The target was 2-isopropylmalate synthase from Antrihabitans.

Target sequence: MNTITRSTDPFTARFGIASPRTLQAETAGISWSEFLERYSPTSGPMRLREWSVSPGIAGMRSYDGILDIDGRVAAFSTAATGPIAALTTFLHEAGHGVEILAFHQRPVAEGTATFVHCEHDGRRHWAIAISDSPTDSALRAIIAGANILSAKGR

Starting minibinder sequence: MTIRRFRLRHGDSSGTIIVEDDEENGRATITLYDGDGRPVRTPRFEVSDDPELRADVLGYMIAVLARAFQRLLGLSADDPDFTITED

Predicted structure:
């Protein structure tokens, strides 16, 4: 009897937890290192250094963030209904806007994995981040998506 | 499961956003239907047990679908005659 060797996606292979189906299909058989390079690059015009939330005025919260954008430190301080709204508005204003077409989170041993399917100017790409909190993971996944889609021809 | 419905209107044109929120499984599907009742976009989301983040994602996606409907009609984002109401 021949053993059938299956090409599993690197996220499922590493964590034993299913990633979104379309991502599984396009990542079957690639290595973990290649997966991170494609979906959670450390390169690109943007890095989220830190963010925080504080009480705001009239029931709104204040979201503050510090990013590296195009080799320069940038800061935002925005009254918003939530952290995703704050970050996406800032990225749009900075010329690196993206739209989120799908949003998935999975609990993993290291915290939370967030998957976003992003779009900019008709180009679509998955992006992923793993972090110790659901919100931080979400923001970092969005930054990864913005980096991927801001790259020319990528 | 919770179902929420939003009506989009501009003059004689209309559209519908239907949210199917499966809170028990942490999943949701949001569908934009055009004036002919055809689905145009169907983003999905799953959020861990964090109600504030879940609400943020939902609000974000409703806004994205409303803007998509405006673009289908050729409207600017700040068109004064465009309305969204929840049933």
């Amino acid at each position: 009897m021949n053993t059938i060797t299956r090409s599993t996606d690197p996220f499922t292979a590493r964590f034993g937890i299913a990633s979104p189906r379309t991502l599984q299909a396009e990542t079957a058989g690639i290595s973990w290192s290649e997966f991170l390079e494609r979906y959670s690059p450390t390169s690109g015009p943007m890095r989220l250094r830190e963010w925080s939330v504080s009480p705001g005025i009239a029931g709104m919260r204040s979201y503050d963030g510090i990013l590296d954008i195009d080799g320069r430190v940038a800061a935002f301080s925005t009254a918003a209904t939530g952290p995703i709204a704050a970050l996406t508005t800032f990225l749009h204003e900075a010329g690196h806007g993206v739209e989120i077409l799908a949003f998935h989170q999975r609990p993993v041993a290291e915290g939370t994995a967030t998957f976003v399917h992003c779009e900019h100017d008709g180009r679509r790409h998955w992006a992923i981040a793993i972090s110790d909190s659901p919100t931080d993971s979400a923001l970092r996944a969005i930054i990864a998506g913005a980096n991927i889609l801001s790259a020319k021809g990528r | 499961m919770t179902i929420r419905r939003f009506r989009l209107r501009h003059g004689d044109s209309s559209g519908t956003i239907i949210v199917e929120d499966d809170e028990e499984n942490g999943r949701a599907t949001i569908t934009l239907y055009d004036g002919d009742g055809r689905p145009v976009r169907t983003p999905r989301f799953e959020v861990s047990d964090d109600p504030e983040l879940r609400a943020d994602v939902l609000g974000y996606m409703i806004a994205v679908l409303a803007r998509a409907f405006q673009r289908l009609l050729g409207l600017s984002a700040d068109d004064p005659d465009f309305t969204i109401t929840e049933d």

All structures and binding effects described here were computed, not measured.

The first variant carried Val64Gln, in the binder's first helix, where valine only grazed the target's Glu99. In summary, the prediction was a large improvement. The glutamine lay against Glu99 and hydrogen-bonded to the backbone of the target's Ile100, while the binder's Arg44 gained a backbone bond to the target's Leu101, although binder residues Ser48 and Tyr60 lost hydrogen bonds. A longer, neutral polar side chain probably suited this exposed strand edge. The variant became the running best.

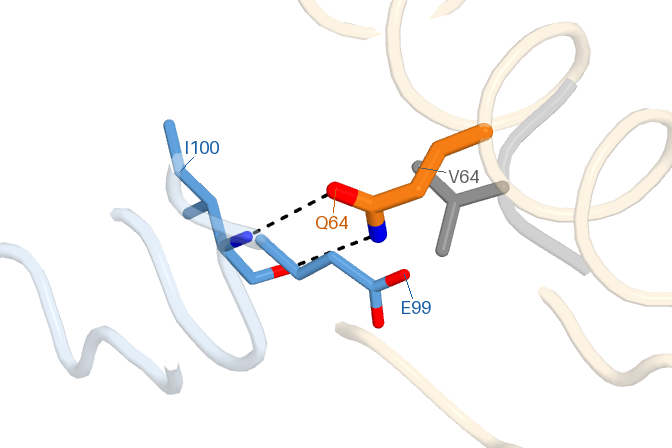
Val64Gln beside the target's Glu99 and Ile100, with the old side chain gray, the new one orange and target residues blue. These views use one predicted model apiece and draw its polar contacts as dashes; only those that persist from model to model count as bonds in the text.

Glu46Arg altered the binder's fourth strand, where glutamate paired through its backbone with the target's Phe103 and Gln105, packed and hydrogen-bonded against His104, and formed a salt bridge with Arg106. The mutation weakened predicted binding and was dropped. Only the backbone pairing survived, plausibly because a positive charge now faced the target's Arg106.

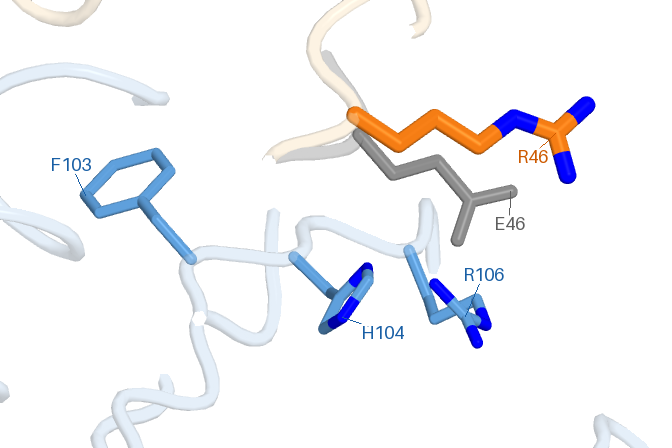
Glu46Arg with the target's Phe103, His104 and Arg106.

Met61Leu changed a binder helix residue in light contact with the target's Ile100 and Phe103. The computed verdict was reduced binding, so methionine stayed. Leucine packed against Ile100, but the binder's Arg41 lost a salt bridge to the target's Glu119. The branched side chain may have fitted less easily than flexible methionine.

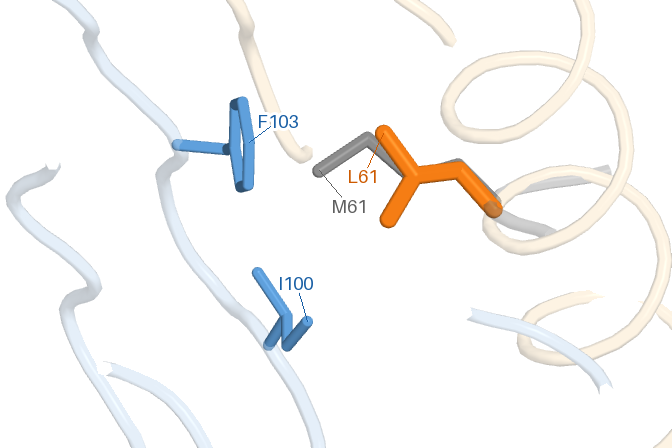
Met61Leu with the target's Ile100 and Phe103.

Glu46Gln+Asp56Arg replaced two binder acids. Glu46 engaged the target's His104 and Arg106, while Asp56, in the helix, lay against the target's Gly82 and Ile84 and hydrogen-bonded to the Ile84 backbone. With this pair, predicted affinity fell steeply, and neither mutation was kept. No reliable bound arrangement emerged. Arginine would be a poor substitute for an aspartate accepting a backbone hydrogen bond, but the two effects could not be separated.

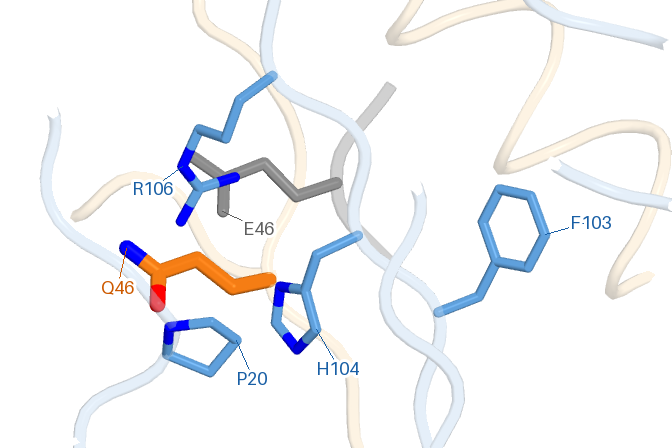
Glu46Gln with the target's Pro20, Phe103, His104 and Arg106.

Thr29Val+Gln64Val combined a mutation in the binder's third strand, which had no lasting target contact, with removal of the glutamine touching the target's Glu99 and Ile100. Modelled affinity roughly matched the running best, which was retained. Val64 lost the Ile100 hydrogen bond, but the binder's Tyr60 regained its own, and Met61 packed against the target's Ala102. Compensation was possible, yet the result cast some doubt on how much the earlier gain owed to glutamine's contacts.

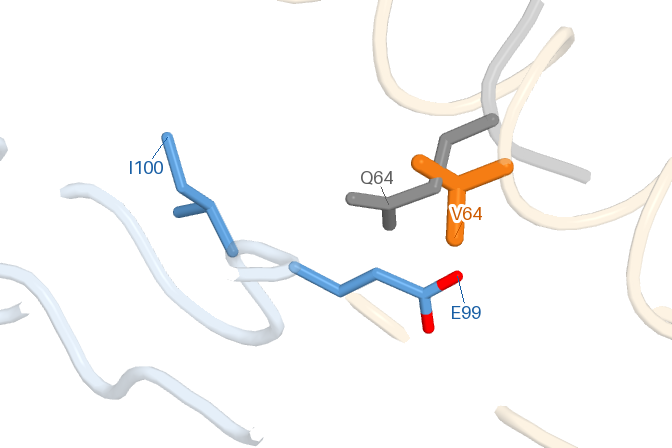
Gln64Val with the target's Glu99 and Ile100.

Gln64Arg placed a charge at the same binder position, where glutamine met the target's Glu99 and the Ile100 backbone. The predicted effect was strongly unfavorable, and glutamine stayed. Arginine kept those contacts and added a salt bridge to Glu99, but the binder's Pro43 and Arg44 lost hold of the target's Leu101, and Arg41 lost Glu119. The longer side chain may have gained its ion pair by displacing the neighboring binder segment.

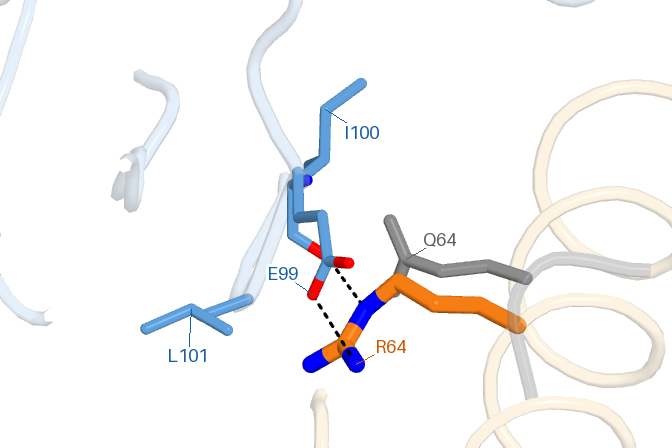
Gln64Arg with the target's Glu99, Ile100 and Leu101.

Pro43Gly+Arg44Ser altered the entry to the binder's fourth strand. Proline rested on the target's Leu101, while arginine paired with the backbone of Leu101 and Phe103 and packed against Ala102. The prediction amounted to a setback, and the pair was discarded. Serine preserved the pairing and hydrogen-bonded to His104, but glycine scarcely reached Leu101. Lost packing and a floppier backbone were both plausible causes.

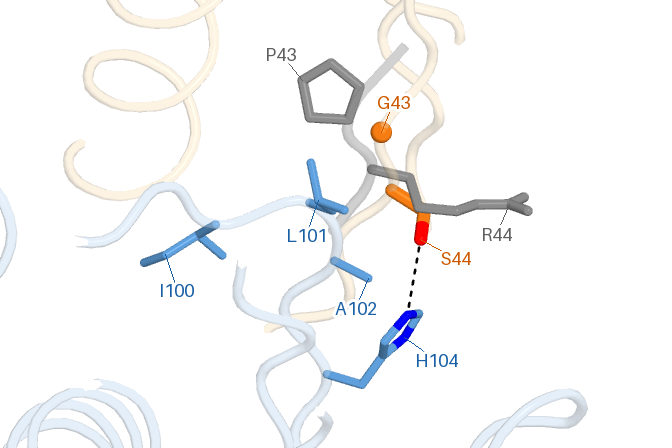
Pro43Gly+Arg44Ser with the target's Ile100, Leu101, Ala102 and His104.

Glu46Val+Tyr60Phe changed the binder's strand and helix together. Glu46 contacted the target from Phe103 through Arg106, and Tyr60 packed against the target's Ile84, Thr88 and Ile100. The pair improved predicted binding and became the running best. Phe60 stayed on Thr88 and Ile100, while Val46 only brushed Phe103.

The binder strand appeared to have slipped by one residue, with Phe45 and Val47 taking over the backbone pairing from Arg44 and Glu46. The binder's Arg44 now formed a salt bridge with the target's Glu99, and Thr42 hydrogen-bonded to the target's Arg124. Valine's preference for strands and phenylalanine's fit to a largely nonpolar patch could each have helped, but neither mutation was tested alone.

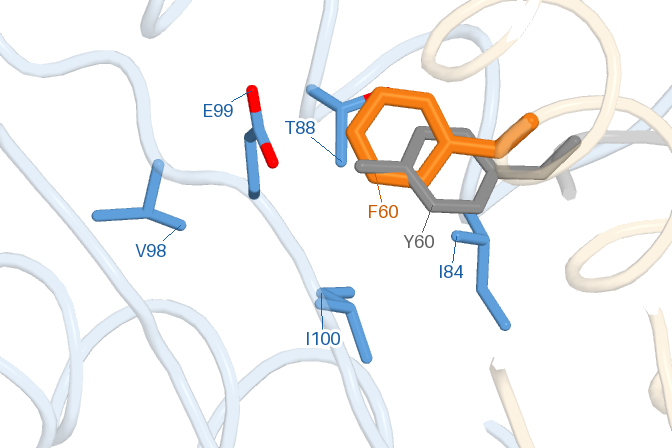
Tyr60Phe with the target's Ile84, Thr88, Val98, Glu99 and Ile100.

Phe45Trp+Leu53Phe enlarged two binder residues. Phe45 paired with the backbone of the target's Leu101 and Phe103, and Leu53, in the helix, sat against the target's Ile84, Pro134 and Thr135. The verdict was sharply reduced predicted binding, and both were dropped. Trp45 added contact with Ala102, and Phe53 reached Phe103, Gln105 and Ala138 as well. The extra contacts may have reflected crowding at either site.

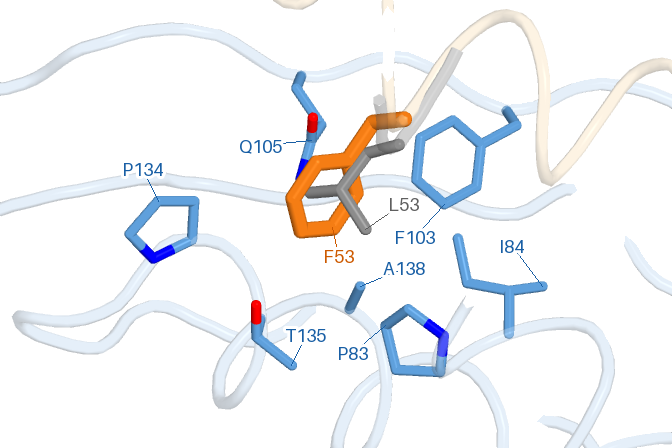
Leu53Phe among the target's Ile84, Phe103, Gln105, Pro134, Thr135 and Ala138.

Pro43Tyr+Leu53Trp replaced the binder's loop proline, now only grazing the target's Leu101, and the leucine against Ile84, Pro134 and Thr135. With these mutations, computed affinity fell a long way, so the running best stood. Tyr43 hydrogen-bonded to the target's Glu99 and Trp53 to Gln105, but the binder's Thr42 lost Arg124, and Arg44 traded its salt bridge for its earlier backbone pairing. Bulk at binder position 53 was again a suspect, though the loop mutation could have contributed.

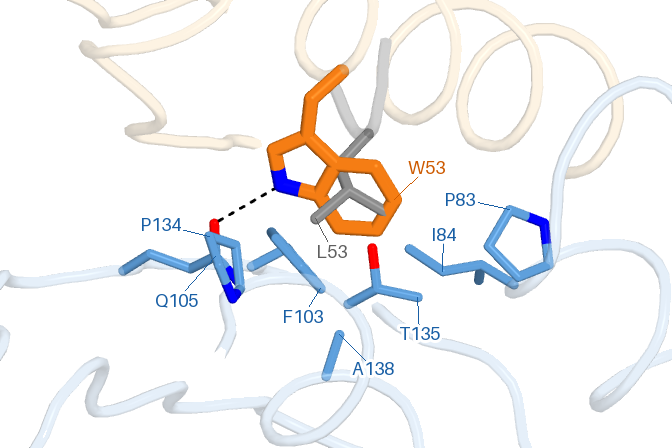
Leu53Trp among the target's Pro83, Ile84, Gln105, Pro134, Thr135 and Ala138.

Phe45Tyr+Leu53Asn made two binder residues more polar: the phenylalanine paired with the target's Leu101 and Phe103, and the leucine on Ile84, Pro134 and Thr135. Predicted affinity was about level with the running best, and the pair was not adopted. Tyr45 kept the pairing and touched Ala102, while Asn53 stayed on Ile84 and Pro134 and hydrogen-bonded to Thr135. The site seemed to accept a polar residue of roughly leucine's size.

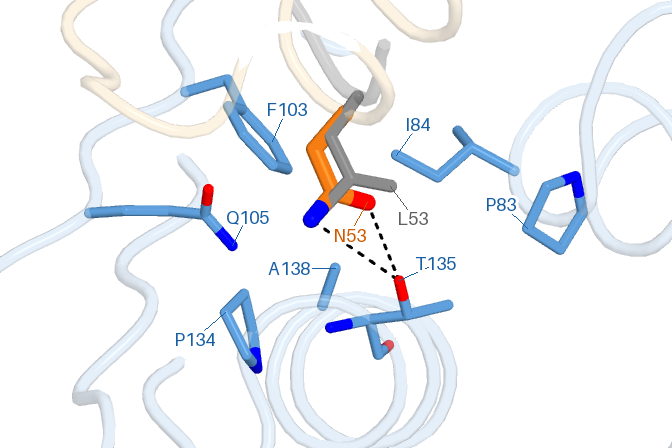
Leu53Asn with the target's Ile84, Gln105, Pro134 and Thr135.

Asp50Ile+Arg71Ile removed a binder loop aspartate that skimmed the target's Gln105 and Pro134, and a helix arginine with no persistent contact. The computed effect was neutral, and neither was kept. Ile50 packed against Pro134, but the binder's Leu53 lost contact with the target's Ile84, perhaps offsetting it. Ile71 remained unengaged.

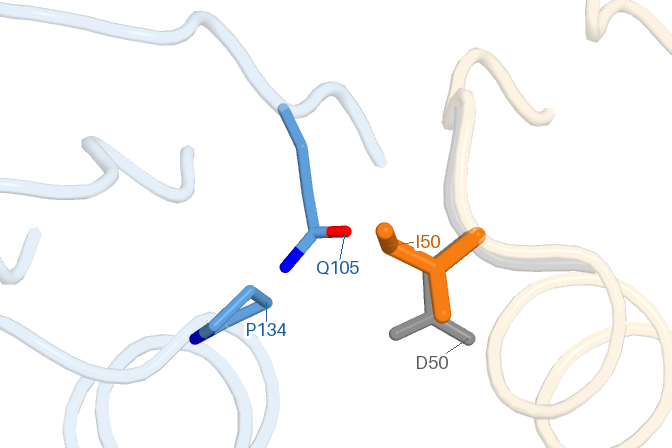
Asp50Ile with the target's Gln105 and Pro134.

Asp56Phe replaced the binder aspartate that lay against the target's Gly82 and Ile84 and hydrogen-bonded to the backbone of Ile84 and Ala85. The predicted result was a major setback, so aspartate stayed. The ring lay instead against the target's Tyr63, Thr81, Gly82 and Pro83, without those hydrogen bonds. Aspartate probably capped the start of a target helix, where free backbone NH groups favor a negative charge. Neither phenylalanine nor the earlier arginine could have done so.

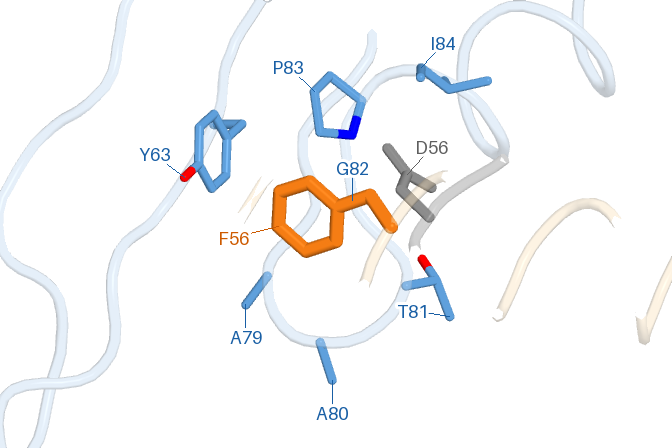
Asp56Phe with the target's Tyr63, Thr81, Gly82, Pro83 and Ile84.

Arg41Lys+Val47Leu changed a binder loop arginine bridged to the target's Glu99, and a strand valine that paired with Phe103 and Gln105 and packed against His104. The pair had essentially no effect on predicted binding and was not carried forward. Lysine made no stable contact, and leucine kept only the backbone pairing, suggesting that the lost side-chain contacts mattered little.

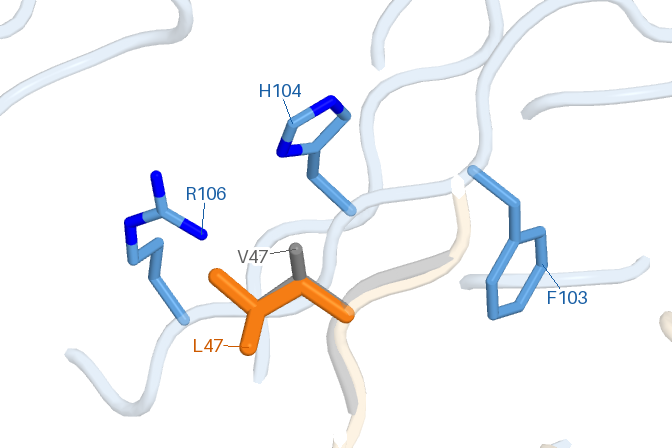
Val47Leu with the target's Phe103, His104 and Arg106.

Pro43Ile+Val47Glu replaced the binder proline near the target's Leu101 and the valine on His104. The modelled verdict was reduced binding, and the pair was set aside. Glu47 kept the pairing, hydrogen-bonded to His104 and formed a salt bridge with Arg106, much as Glu46 once had. However, Ile43 made only glancing contacts, and the binder's Thr42 and Leu53 lost the target's Arg124 and Thr135, respectively. Proline may have been shaping the loop, though it was never replaced alone.

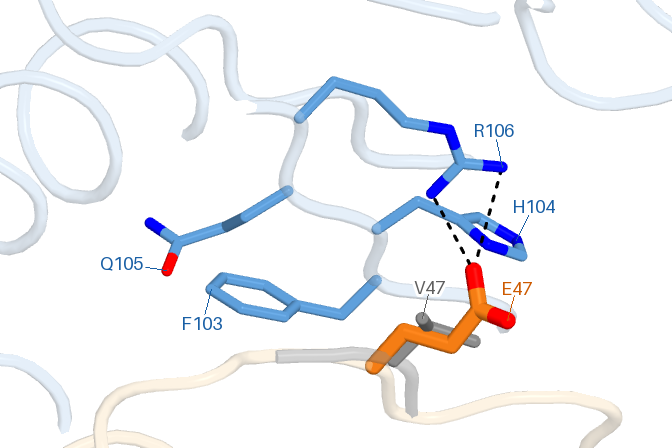
Val47Glu with the target's Phe103, His104, Gln105 and Arg106.

Arg41Lys+Arg71Ile combined two earlier binder mutations, at the arginine bridged to the target's Glu99 and the one lacking a steady partner. With these, expected affinity stayed about where it was, and the running best was retained. Neither new residue held a target contact. The Arg41 salt bridge again looked dispensable, possibly because the binder's Arg44 also served Glu99.

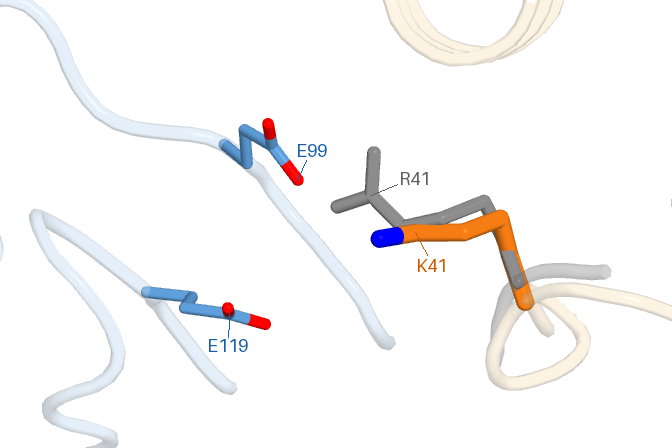
Arg41Lys with the target's Glu99 and Glu119.

Leu53Asn, on its own, replaced the binder leucine against the target's Ile84, Pro134 and Thr135. Computed affinity was comparable to the running best, and leucine stayed. Asparagine packed against Ile84, Gln105 and Pro134 and hydrogen-bonded to Gln105 and Thr135. Polar bonds apparently made up for lost hydrophobic contact, supporting the idea that size mattered more here than polarity.

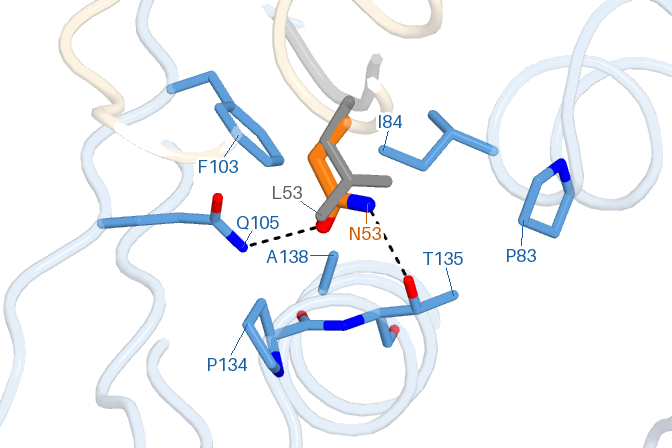
Leu53Asn with the target's Ile84, Gln105, Pro134 and Thr135.

Asp50Met+Glu52Asp changed the binder aspartate skimming the target's Gln105 and Pro134, and a helix glutamate that formed a salt bridge with the target's Arg61. The predicted effect was unfavorable, and both were dropped. Met50 packed against Pro134, but Asp52 no longer held Arg61, presumably being too short. The binder's Thr42 and Arg44 also lost their bonds to the target's Arg124 and Glu99, so the loss could not be assigned to the Arg61 bridge alone.

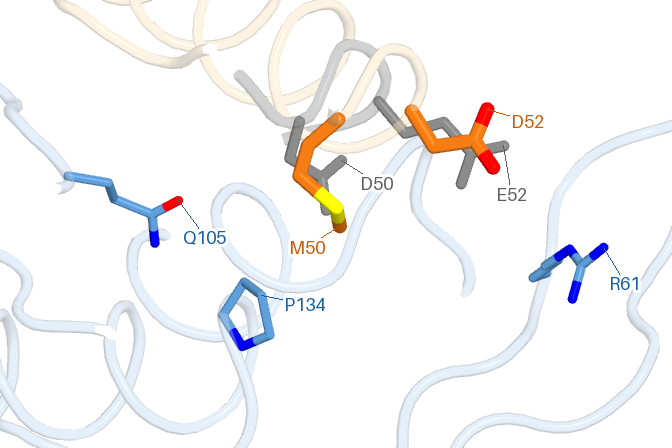
Asp50Met+Glu52Asp with the target's Arg61, Gln105 and Pro134.

The best design overall carried Glu46Val+Tyr60Phe+Val64Gln. It was predicted to bind far better than the start, with a confidently modelled interface.

Final sequence: MTIRRFRLRHGDSSGTIIVEDDEENGRATITLYDGDGRPVRTPRFVVSDDPELRADVLGFMIAQLARAFQRLLGLSADDPDFTITED

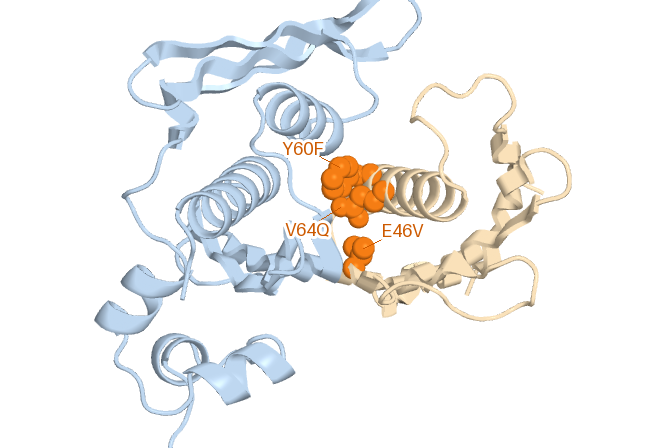
The final complex, with the target pale blue, the binder pale orange and side chains that differ from the start as orange spheres.

For this target, the predictions favored a binder strand paired with the backbone of the target's Leu101, Phe103 and Gln105, here through Phe45 and Val47, with a helix alongside. On that helix they favored aspartate at 56 for the backbone of the target's Ile84 and Ala85, a medium-sized leucine or asparagine at 53 near Pro134, and probably glutamate at 52 to reach Arg61. The binder's Val57, Phe60 and Met61 supplied nonpolar cover for the target's Thr88, Ile100, Ala102 and Phe103. Neutral glutamine was preferred at binder position 64, with some doubt about its margin over valine, and Phe60 was supported only together with Val46.

The predictions disfavored arginine at binder positions 46 and 64, leucine at 61 and bulky replacements for Asp56. On the evidence of paired mutations, they also disfavored aromatic rings at 53 and the loss of Pro43. Added contacts or salt bridges were no guarantee of better predicted binding, particularly when existing ones were displaced.